# Fitting an antibody Fv to a helix-turn-helix regulator

A lysine projected from a helix at the edge of the binding site, offering a positive charge on a long, greasy stalk. It belonged to the target, a helix-turn-helix transcriptional regulator from Rhodobacterales. All structures and outcomes described here were computed, with each design judged at its predicted interface, and none was measured.

Target sequence: MDIPSARQIIAARALLGINQEKMAEGSGVAIATIRRFEASGSQAKAEVSYRVSTMLKLISFLESRGIQFLFEEDAVGVKLNK

Starting Fv: VH: QVQLVQSGAEVKKPGASVKVSCKASGYTFYILMISWVRQAPGQGLEWMGVIVGGDLTEYAQKLQGRVTMTTDTSTSTAYMELRSLRSDDTAVYYCARILNMGMGVWGQGTTVTVSS VL: DIQMTQSPSSLSASVGDRVTITCRASEDISYHLSWYQQKPGKAPKLLIYAANSLQTGVPSRFSGSGSGTDFTLTISSLQPEDFATYYCQQFHDGITFGQGTKLEIK

A model of the two together, with the target as the first chain:
Amino acid sequence: MDIPSARQIIAARALLGINQEKMAEGSGVAIATIRRFEASGSQAKAEVSYRVSTMLKLISFLESRGIQFLFEEDAVGVKLNK
Amino acid sequence: QVQLVQSGAEVKKPGASVKVSCKASGYTFYILMISWVRQAPGQGLEWMGVIVGGDLTEYAQKLQGRVTMTTDTSTSTAYMELRSLRSDDTAVYYCARILNMGMGVWGQGTTVTVSS
Amino acid sequence: DIQMTQSPSSLSASVGDRVTITCRASEDISYHLSWYQQKPGKAPKLLIYAANSLQTGVPSRFSGSGSGTDFTLTISSLQPEDFATYYCQQFHDGITFGQGTKLEIK
């Protein structure tokens, strides 16, 4: 079980056709927080500076819209379940 | 359908530790996000902490340093360990799965009694 | 931490009454609020998530409203099985429960 990377979050937004502002509205995560997370590009503990509630809000929102995050041995990805 | 089944009741002495298990069953595509909540007799719900994705944790400030939450991905089981038990840790301990911005699935509860 | 204050702490009402329970957050939590029902000896049950979204399987007499700091749970026509304690919970920043509202049926 894994945590979605910044790239997976960006891909999820793209699959839903929403920008950062719409994701902020839908998840209730501050836009500045979303911008920092997505811009990090690093896997380094960017989450350390955020409450786990931020990740809960992003994951919950995206999954509620049909996003499935994929964590396979040889692949990572995102798909949209209609 | 997802279900959460918790381990059985525990009786402990002050100073001991307790580890409660919470087994998730039922297939799901969604990231495992488990919150732990306790309720002392006659009292309200008290949030203890949450674990996301198997290793990202946040604990209630009151419990920081005494609680550890883990998962075993091979068995889809979450664990909550509370150390240095005191009599006021006597409570029912619940695990709950976070789905769609809410704690939508709850375990049956595990009674932990700490007798001084 | 964000504090959640419920009002009233307890109330009695008759079958058929319209009942409202309020929850106030110490700061703006947007719509990140859930409502739970708990009957004695049972685990809590999710009623409302995201302030106003009805959980699957919950009767339509339950509804939620509000955003920001002030939230309301409404039971439009009270039934005997609605005797329970009700909790609000925020997850805007951390997770915090309200102290609960005990609803007794006259």

Numbering runs sequentially along each chain. Binder residues are marked heavy or light, and all others belong to the target.

The lysine, K57, initially lay against the light chain. The heavy chain covered a hydrophobic patch formed by I3, P4, V52, M55, L56 and I59, and reached past E63 to the strand bearing F69 and F71. Each round mutated the best design so far, the incumbent.

## Round 1: heavy L32R

Heavy L32, in CDR-H1, had no consistent contact with the target. Replacing it with arginine made predicted binding weaker, and the starting design remained the incumbent. The mutant could not be placed reliably on the target, so no contacts explained the loss. A long, charged side chain may have disturbed a loop whose neighbouring residues lay on hydrophobic surface.

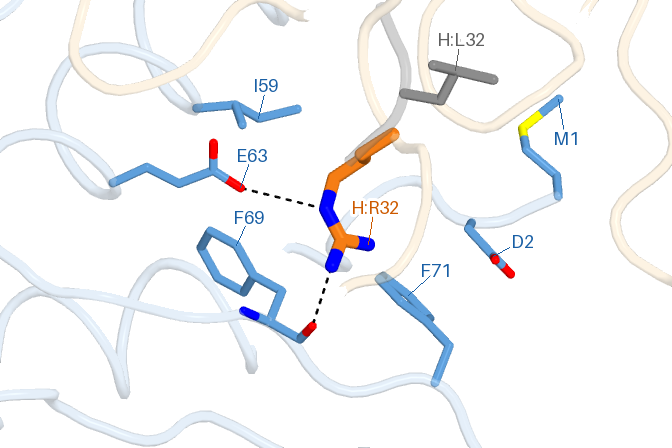
Heavy L32R is shown with target I59, E63, F69 and F71, with the old side chain gray, the new one orange and the target blue. Throughout, dashed lines are the polar contacts of just the one model drawn; only those that persist from model to model count as bonds in the text.

## Round 2: heavy L99Y

Heavy L99, in CDR-H3, also lacked a steady partner. Tyrosine there tended to leave predicted binding alone and was not kept. The ring rested against E63, but heavy Y30 and I31 lost their contacts with that glutamate, and heavy F29 left Q68. Gain and loss apparently cancelled.

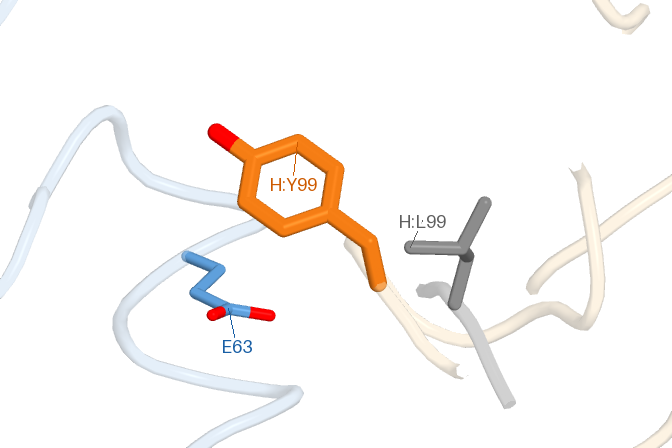
Heavy L99Y is shown with target E63.

## Round 3: heavy I31V with light Y31F/F91W

Heavy I31 touched P4, I59, F69 and F71, and its backbone hydrogen-bonded to E63. Light Y31 bonded to the backbone of G26, and light F91 leaned on K57. The binder with these mutations was expected to bind more avidly than the incumbent, and replaced it.

Heavy V31 gave up only F71. Light F31 traded the hydrogen bond for packing against S27 and G28, while light W91 stayed on K57. A broader ring suits a lysine's stalk and charge, but no mutation could be credited individually.

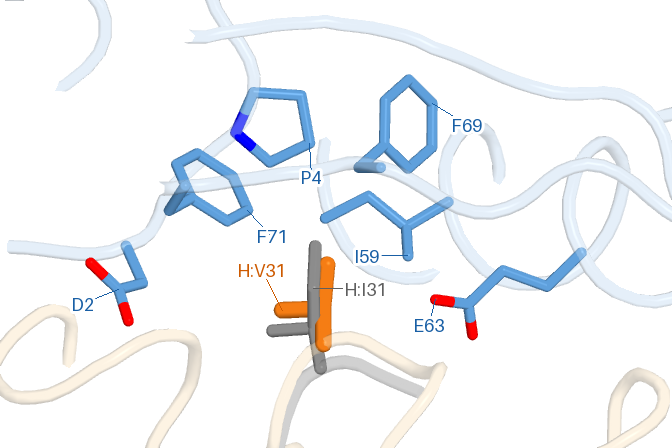
Heavy I31V is shown with target P4, I59, E63, F69 and F71.

## Round 4: heavy Y30T/M33I/V52I/G54S

Heavy Y30 lay against E63, heavy M33 against target L56 and I59, and heavy V52 against target L56. Heavy G54 had no regular contact. With these mutations predicted binding went up, and all were carried forward.

Both isoleucines kept their predecessors' partners, heavy T30 met F69, and heavy S54 hydrogen-bonded to D2 through its backbone and side chain. Heavy R97 gained a salt bridge to E63, and heavy V31 reached F71 but lost its bond to E63. Heavy F29 left Q68, heavy V50 left target L56, and heavy D55 came near the like-charged D2. The new polar contacts and stiffer, branched side chains may together have outweighed these costs.

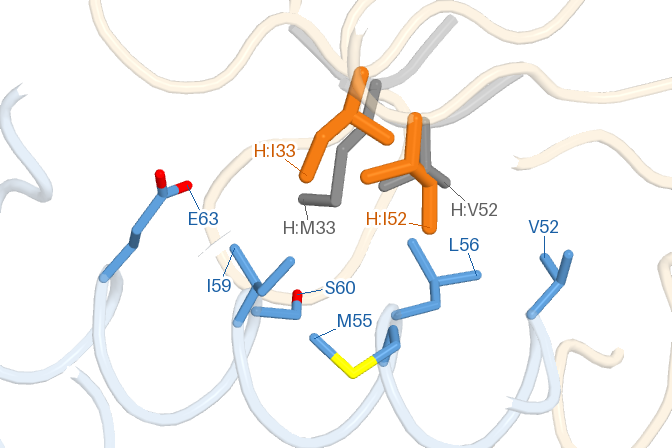
Heavy V52I/M33I is shown with target V52, M55, L56 and I59.

## Round 5: heavy M101G

Heavy M101, in CDR-H3, rested on S60 and F61. Removing its side chain made predicted binding stronger, giving a new incumbent.

The glycine backbone hydrogen-bonded to S60. Heavy F29 formed a main-chain bond with F71, heavy I52 reached target V52, and light W91 reached target L56. In exchange, heavy V31 left F69 and F71, and the heavy R97 salt bridge disappeared. Glycine probably let the loop settle closer to the helix, reseating the whole Fv.

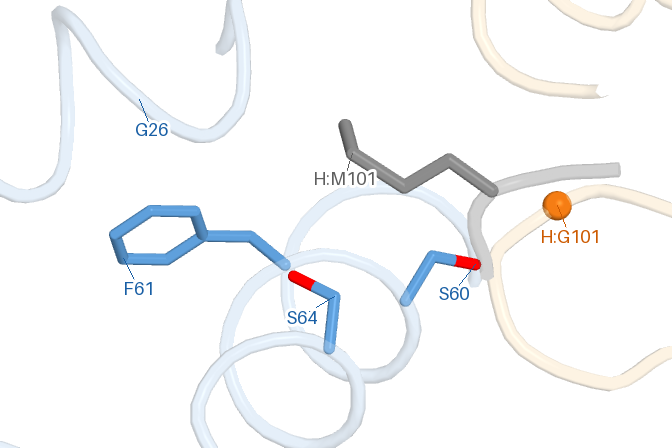
Heavy M101G is shown with target S60, F61 and S64.

## Round 6: heavy S54Y/L56F/G101S

Heavy S54 bonded to D2 and heavy G101 to S60, while heavy L56 nestled among target I3, Y50, V52 and M55. This trio of mutations greatly worsened predicted binding and was discarded.

Heavy F56 added R51 to its partners, but heavy Y54 and S101 lost their hydrogen bonds and only grazed the target. Contacts with P4, S64 and G28 also vanished. Extra bulk may have pushed the surfaces apart.

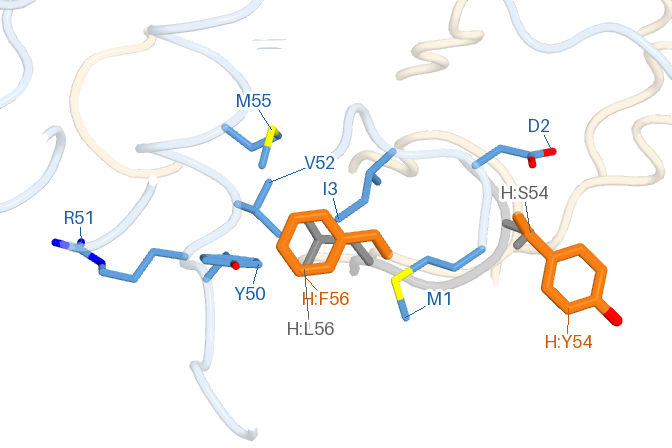
Heavy L56F/S54Y is shown with target D2, I3, Y50, V52 and M55.

## Round 7: light H92D

Light H92, in CDR-L3, lay against K57 and bonded to it through the backbone. The aspartate variant was expected to bind about as avidly as the incumbent, which stayed. Light D92 preserved the backbone bond and exchanged packing for a salt bridge. The charge pair perhaps only repaid the cost of shedding water.

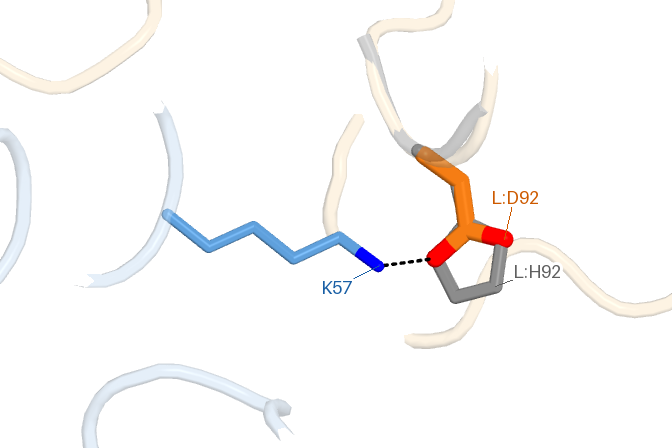
Light H92D is shown with target K57.

## Round 8: heavy L99K/N100K/G101L with light H92N

Heavy L99 brushed E63, heavy N100 touched S64 and bonded to its backbone, and heavy G101 bonded to S60. Light H92 held K57. With all four replaced, predicted binding fell sharply, and the incumbent stood.

Neither lysine formed a salt bridge with E63. The bonds to S64 and S60 were gone, although heavy L101 lay against S60. Light N92 still hydrogen-bonded to K57, so CDR-H3 was the likelier source of the loss.

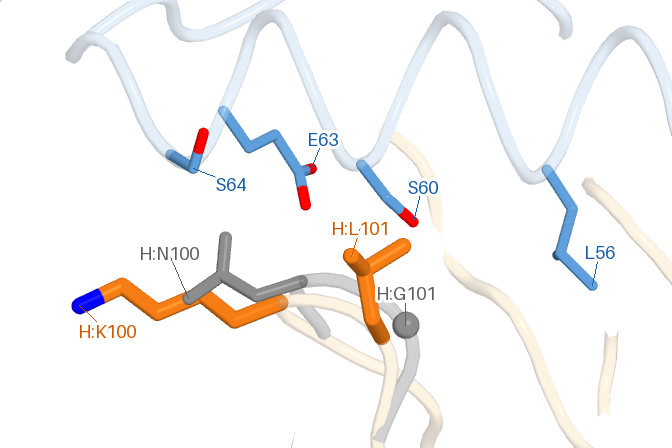
Heavy N100K/G101L is shown with target S60, E63 and S64.

## Round 9: heavy F29E

Heavy F29 lay on F71 and E72, with a main-chain bond to F71. Glutamate made predicted binding little different and was not adopted. It merely skimmed Q68, F69 and L70, while heavy T30 found a hydrogen bond to E63. This edge of the interface seemed able to swap one set of contacts for another.

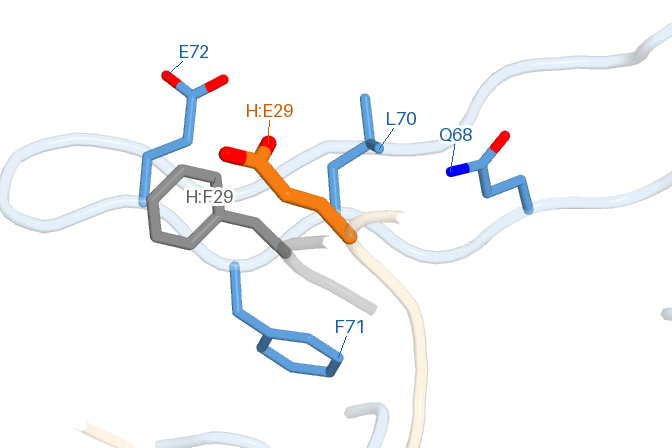
Heavy F29E is shown with target Q68, L70, F71 and E72.

## Round 10: heavy V31I with light W91M/H92D/G94P

Heavy V31 touched P4 and I59, light W91 spanned target L56 and K57, and light H92 held K57. Light G94 had no steady partner. This combination tended to worsen predicted binding and was dropped.

Heavy I31 regained F69 and F71, and light D92 formed its salt bridge. However, light M91 lost K57, light P94 hardly met target V52, heavy I98 left target L56, and light H32 left G28. Since light H92D alone had been neutral, losing the tryptophan or stiffening CDR-L3 was a more plausible cause.

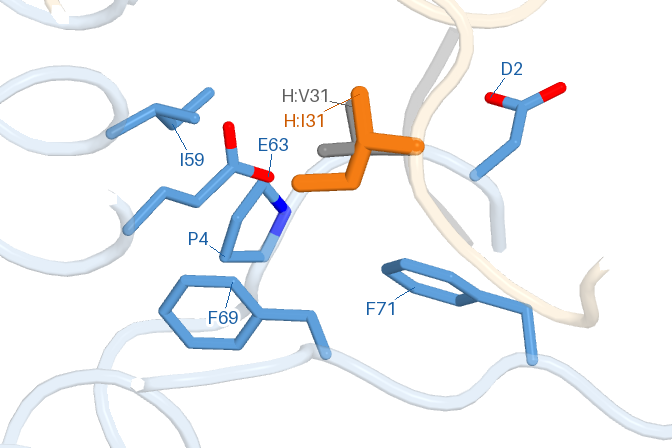
Heavy V31I is shown with target P4, I59, F69 and F71.

## Round 11: heavy T28Y/G53R/G101A with light W91P

Heavy T28 grazed Q68, and heavy G53 grazed D2 and I3. Heavy G101 bonded to S60, and light W91 covered target L56 and K57. The mutant was expected to bind far less avidly than the incumbent and was set aside.

No dependable binding arrangement emerged, leaving no contacts to interpret. Filling two glycine positions and exchanging a broad ring for proline could each have deformed a loop.

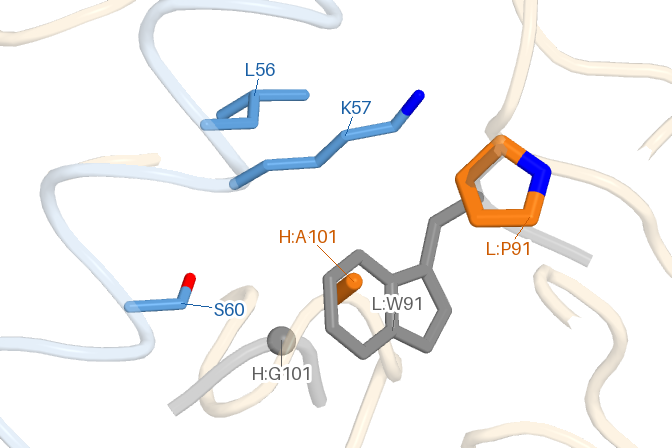
Light W91P and heavy G101A are shown with target L56, K57 and S60.

## Round 12: heavy T30S/G53A/G101L

Heavy T30 bonded to the backbone of F69, heavy G53 lay near D2 and I3, and heavy G101 bonded to S60. Predicted binding dropped steeply with these mutations, and none was kept.

Heavy A53 and I52 met I3, the heavy R97 salt bridge returned, and heavy L101 retained the bond to S60. Yet backbone bonds to F69, F71 and D2 were lost. Side chains at the former glycines may have shifted the loops, and the S60 bond alone evidently did not suffice.

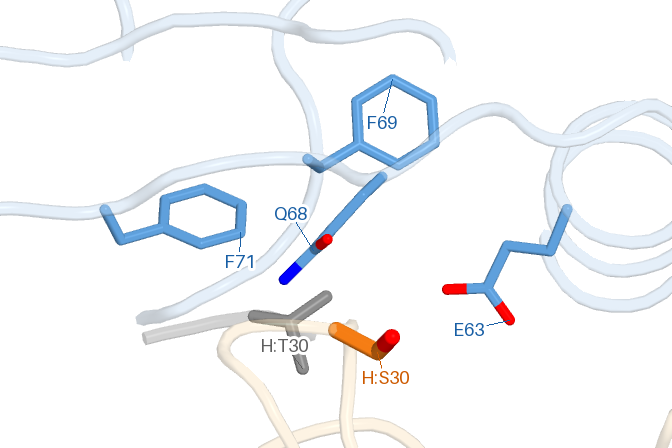
Heavy T30S is shown with target E63, Q68, F69 and F71.

## Round 13: heavy T57W

Heavy T57, in CDR-H2, made only glancing contact with target V52. Tryptophan made no real difference to predicted binding, and threonine stayed. The ring engaged target V52 no more closely, suggesting that it pointed largely into solvent.

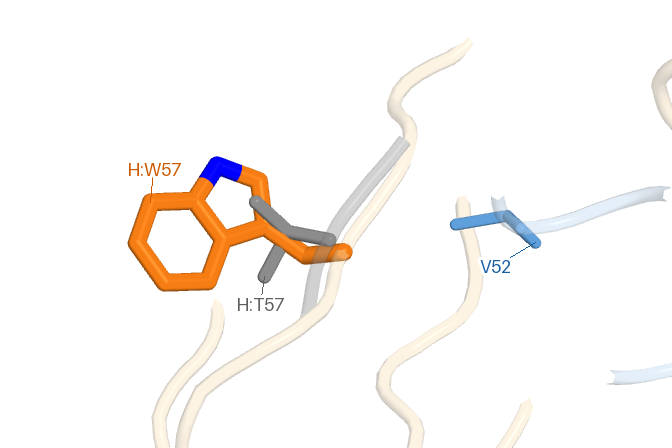
Heavy T57W is shown with target V52.

## Round 14: heavy F29I with light H32F/W91S/D93P

Heavy F29 lay along F71 and E72. Light H32 bonded to the S27 backbone and touched G28 and K57, light W91 covered target L56 and K57, and light D93 brushed S53. These mutations greatly worsened predicted binding, leaving the incumbent in place.

Heavy I29 kept the F71 bond and met L70, while light P93 still only brushed S53. Light F32 lost the S27 bond, light S91 scarcely reached K57, and light H92 bonded to that lysine by side chain instead of backbone. The light chain's grip had probably loosened.

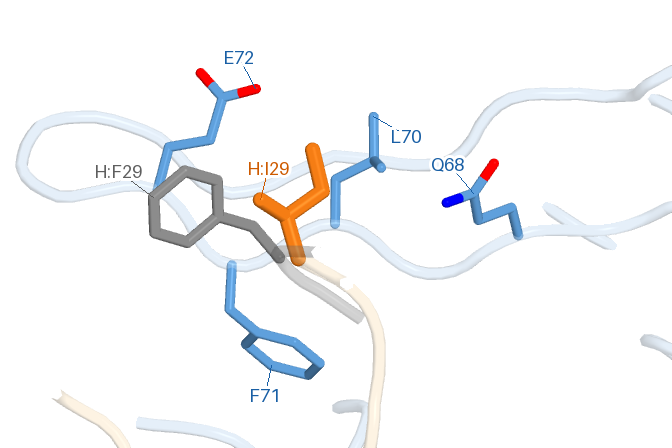
Heavy F29I is shown with target L70, F71 and E72.

## Round 15: heavy T30H/V31I/I33M/S54G

Heavy T30 bonded to F69 and heavy S54 to D2. Heavy V31 touched P4 and I59, and heavy I33 touched target L56 and I59. The mutant was expected to bind about as avidly as the incumbent and did not displace it.

Heavy M33 kept both partners, but heavy H30, I31 and G54 made little or no contact, and heavy F29 lost its F71 bond. Heavy L32 now reached I59, heavy D55 met M1, and heavy G53 formed a main-chain bond with D2, apparently compensating.

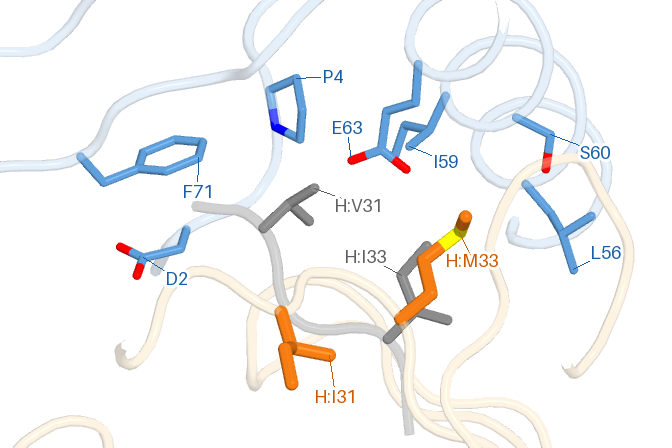
Heavy I33M/V31I is shown with target P4, L56, I59 and F71.

## The resulting design

The round 5 design was the best overall, with a confidently modelled interface and predicted binding far stronger than at the start. It carried heavy Y30T/I31V/M33I/V52I/G54S/M101G and light Y31F/F91W.

Final Fv: VH: QVQLVQSGAEVKKPGASVKVSCKASGYTFTVLIISWVRQAPGQGLEWMGVIIGSDLTEYAQKLQGRVTMTTDTSTSTAYMELRSLRSDDTAVYYCARILNGGMGVWGQGTTVTVSS VL: DIQMTQSPSSLSASVGDRVTITCRASEDISFHLSWYQQKPGKAPKLLIYAANSLQTGVPSRFSGSGSGTDFTLTISSLQPEDFATYYCQQWHDGITFGQGTKLEIK

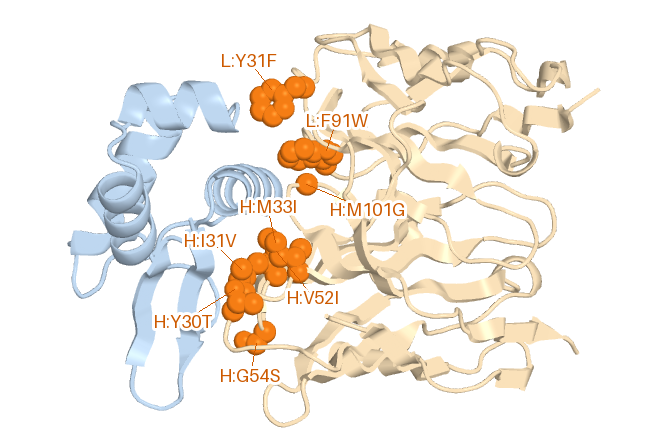
The whole final complex is shown with the target pale blue, the binder pale orange and the side chains that differ from the start as orange spheres.

## What the target wants

The predictions favored aliphatic side chains at heavy 31, 33, 52, 56 and 98, covering the patch around target V52, L56 and I59. Beside S60 they favored glycine at heavy 101, the only gain traced to a single mutation, with heavy N100 bonding to S64. Around K57 and the S27–G28 turn they favored rings: light F31, H32 and W91. Every design that lost heavy G101 or light W91 fared worse, though always alongside other mutations.

The rim was more forgiving. Small hydroxyl side chains at heavy 30 and 54 supplied hydrogen bonds to F69 and D2, but these appeared replaceable. Glutamate at heavy 29, extra bulk at heavy 57 or 99, and a salt bridge from light 92 brought no predicted gain. The predictions argued against arginine at heavy 32 and, less directly, against side chains at heavy 53, lysines in CDR-H3 and new prolines in CDR-L3.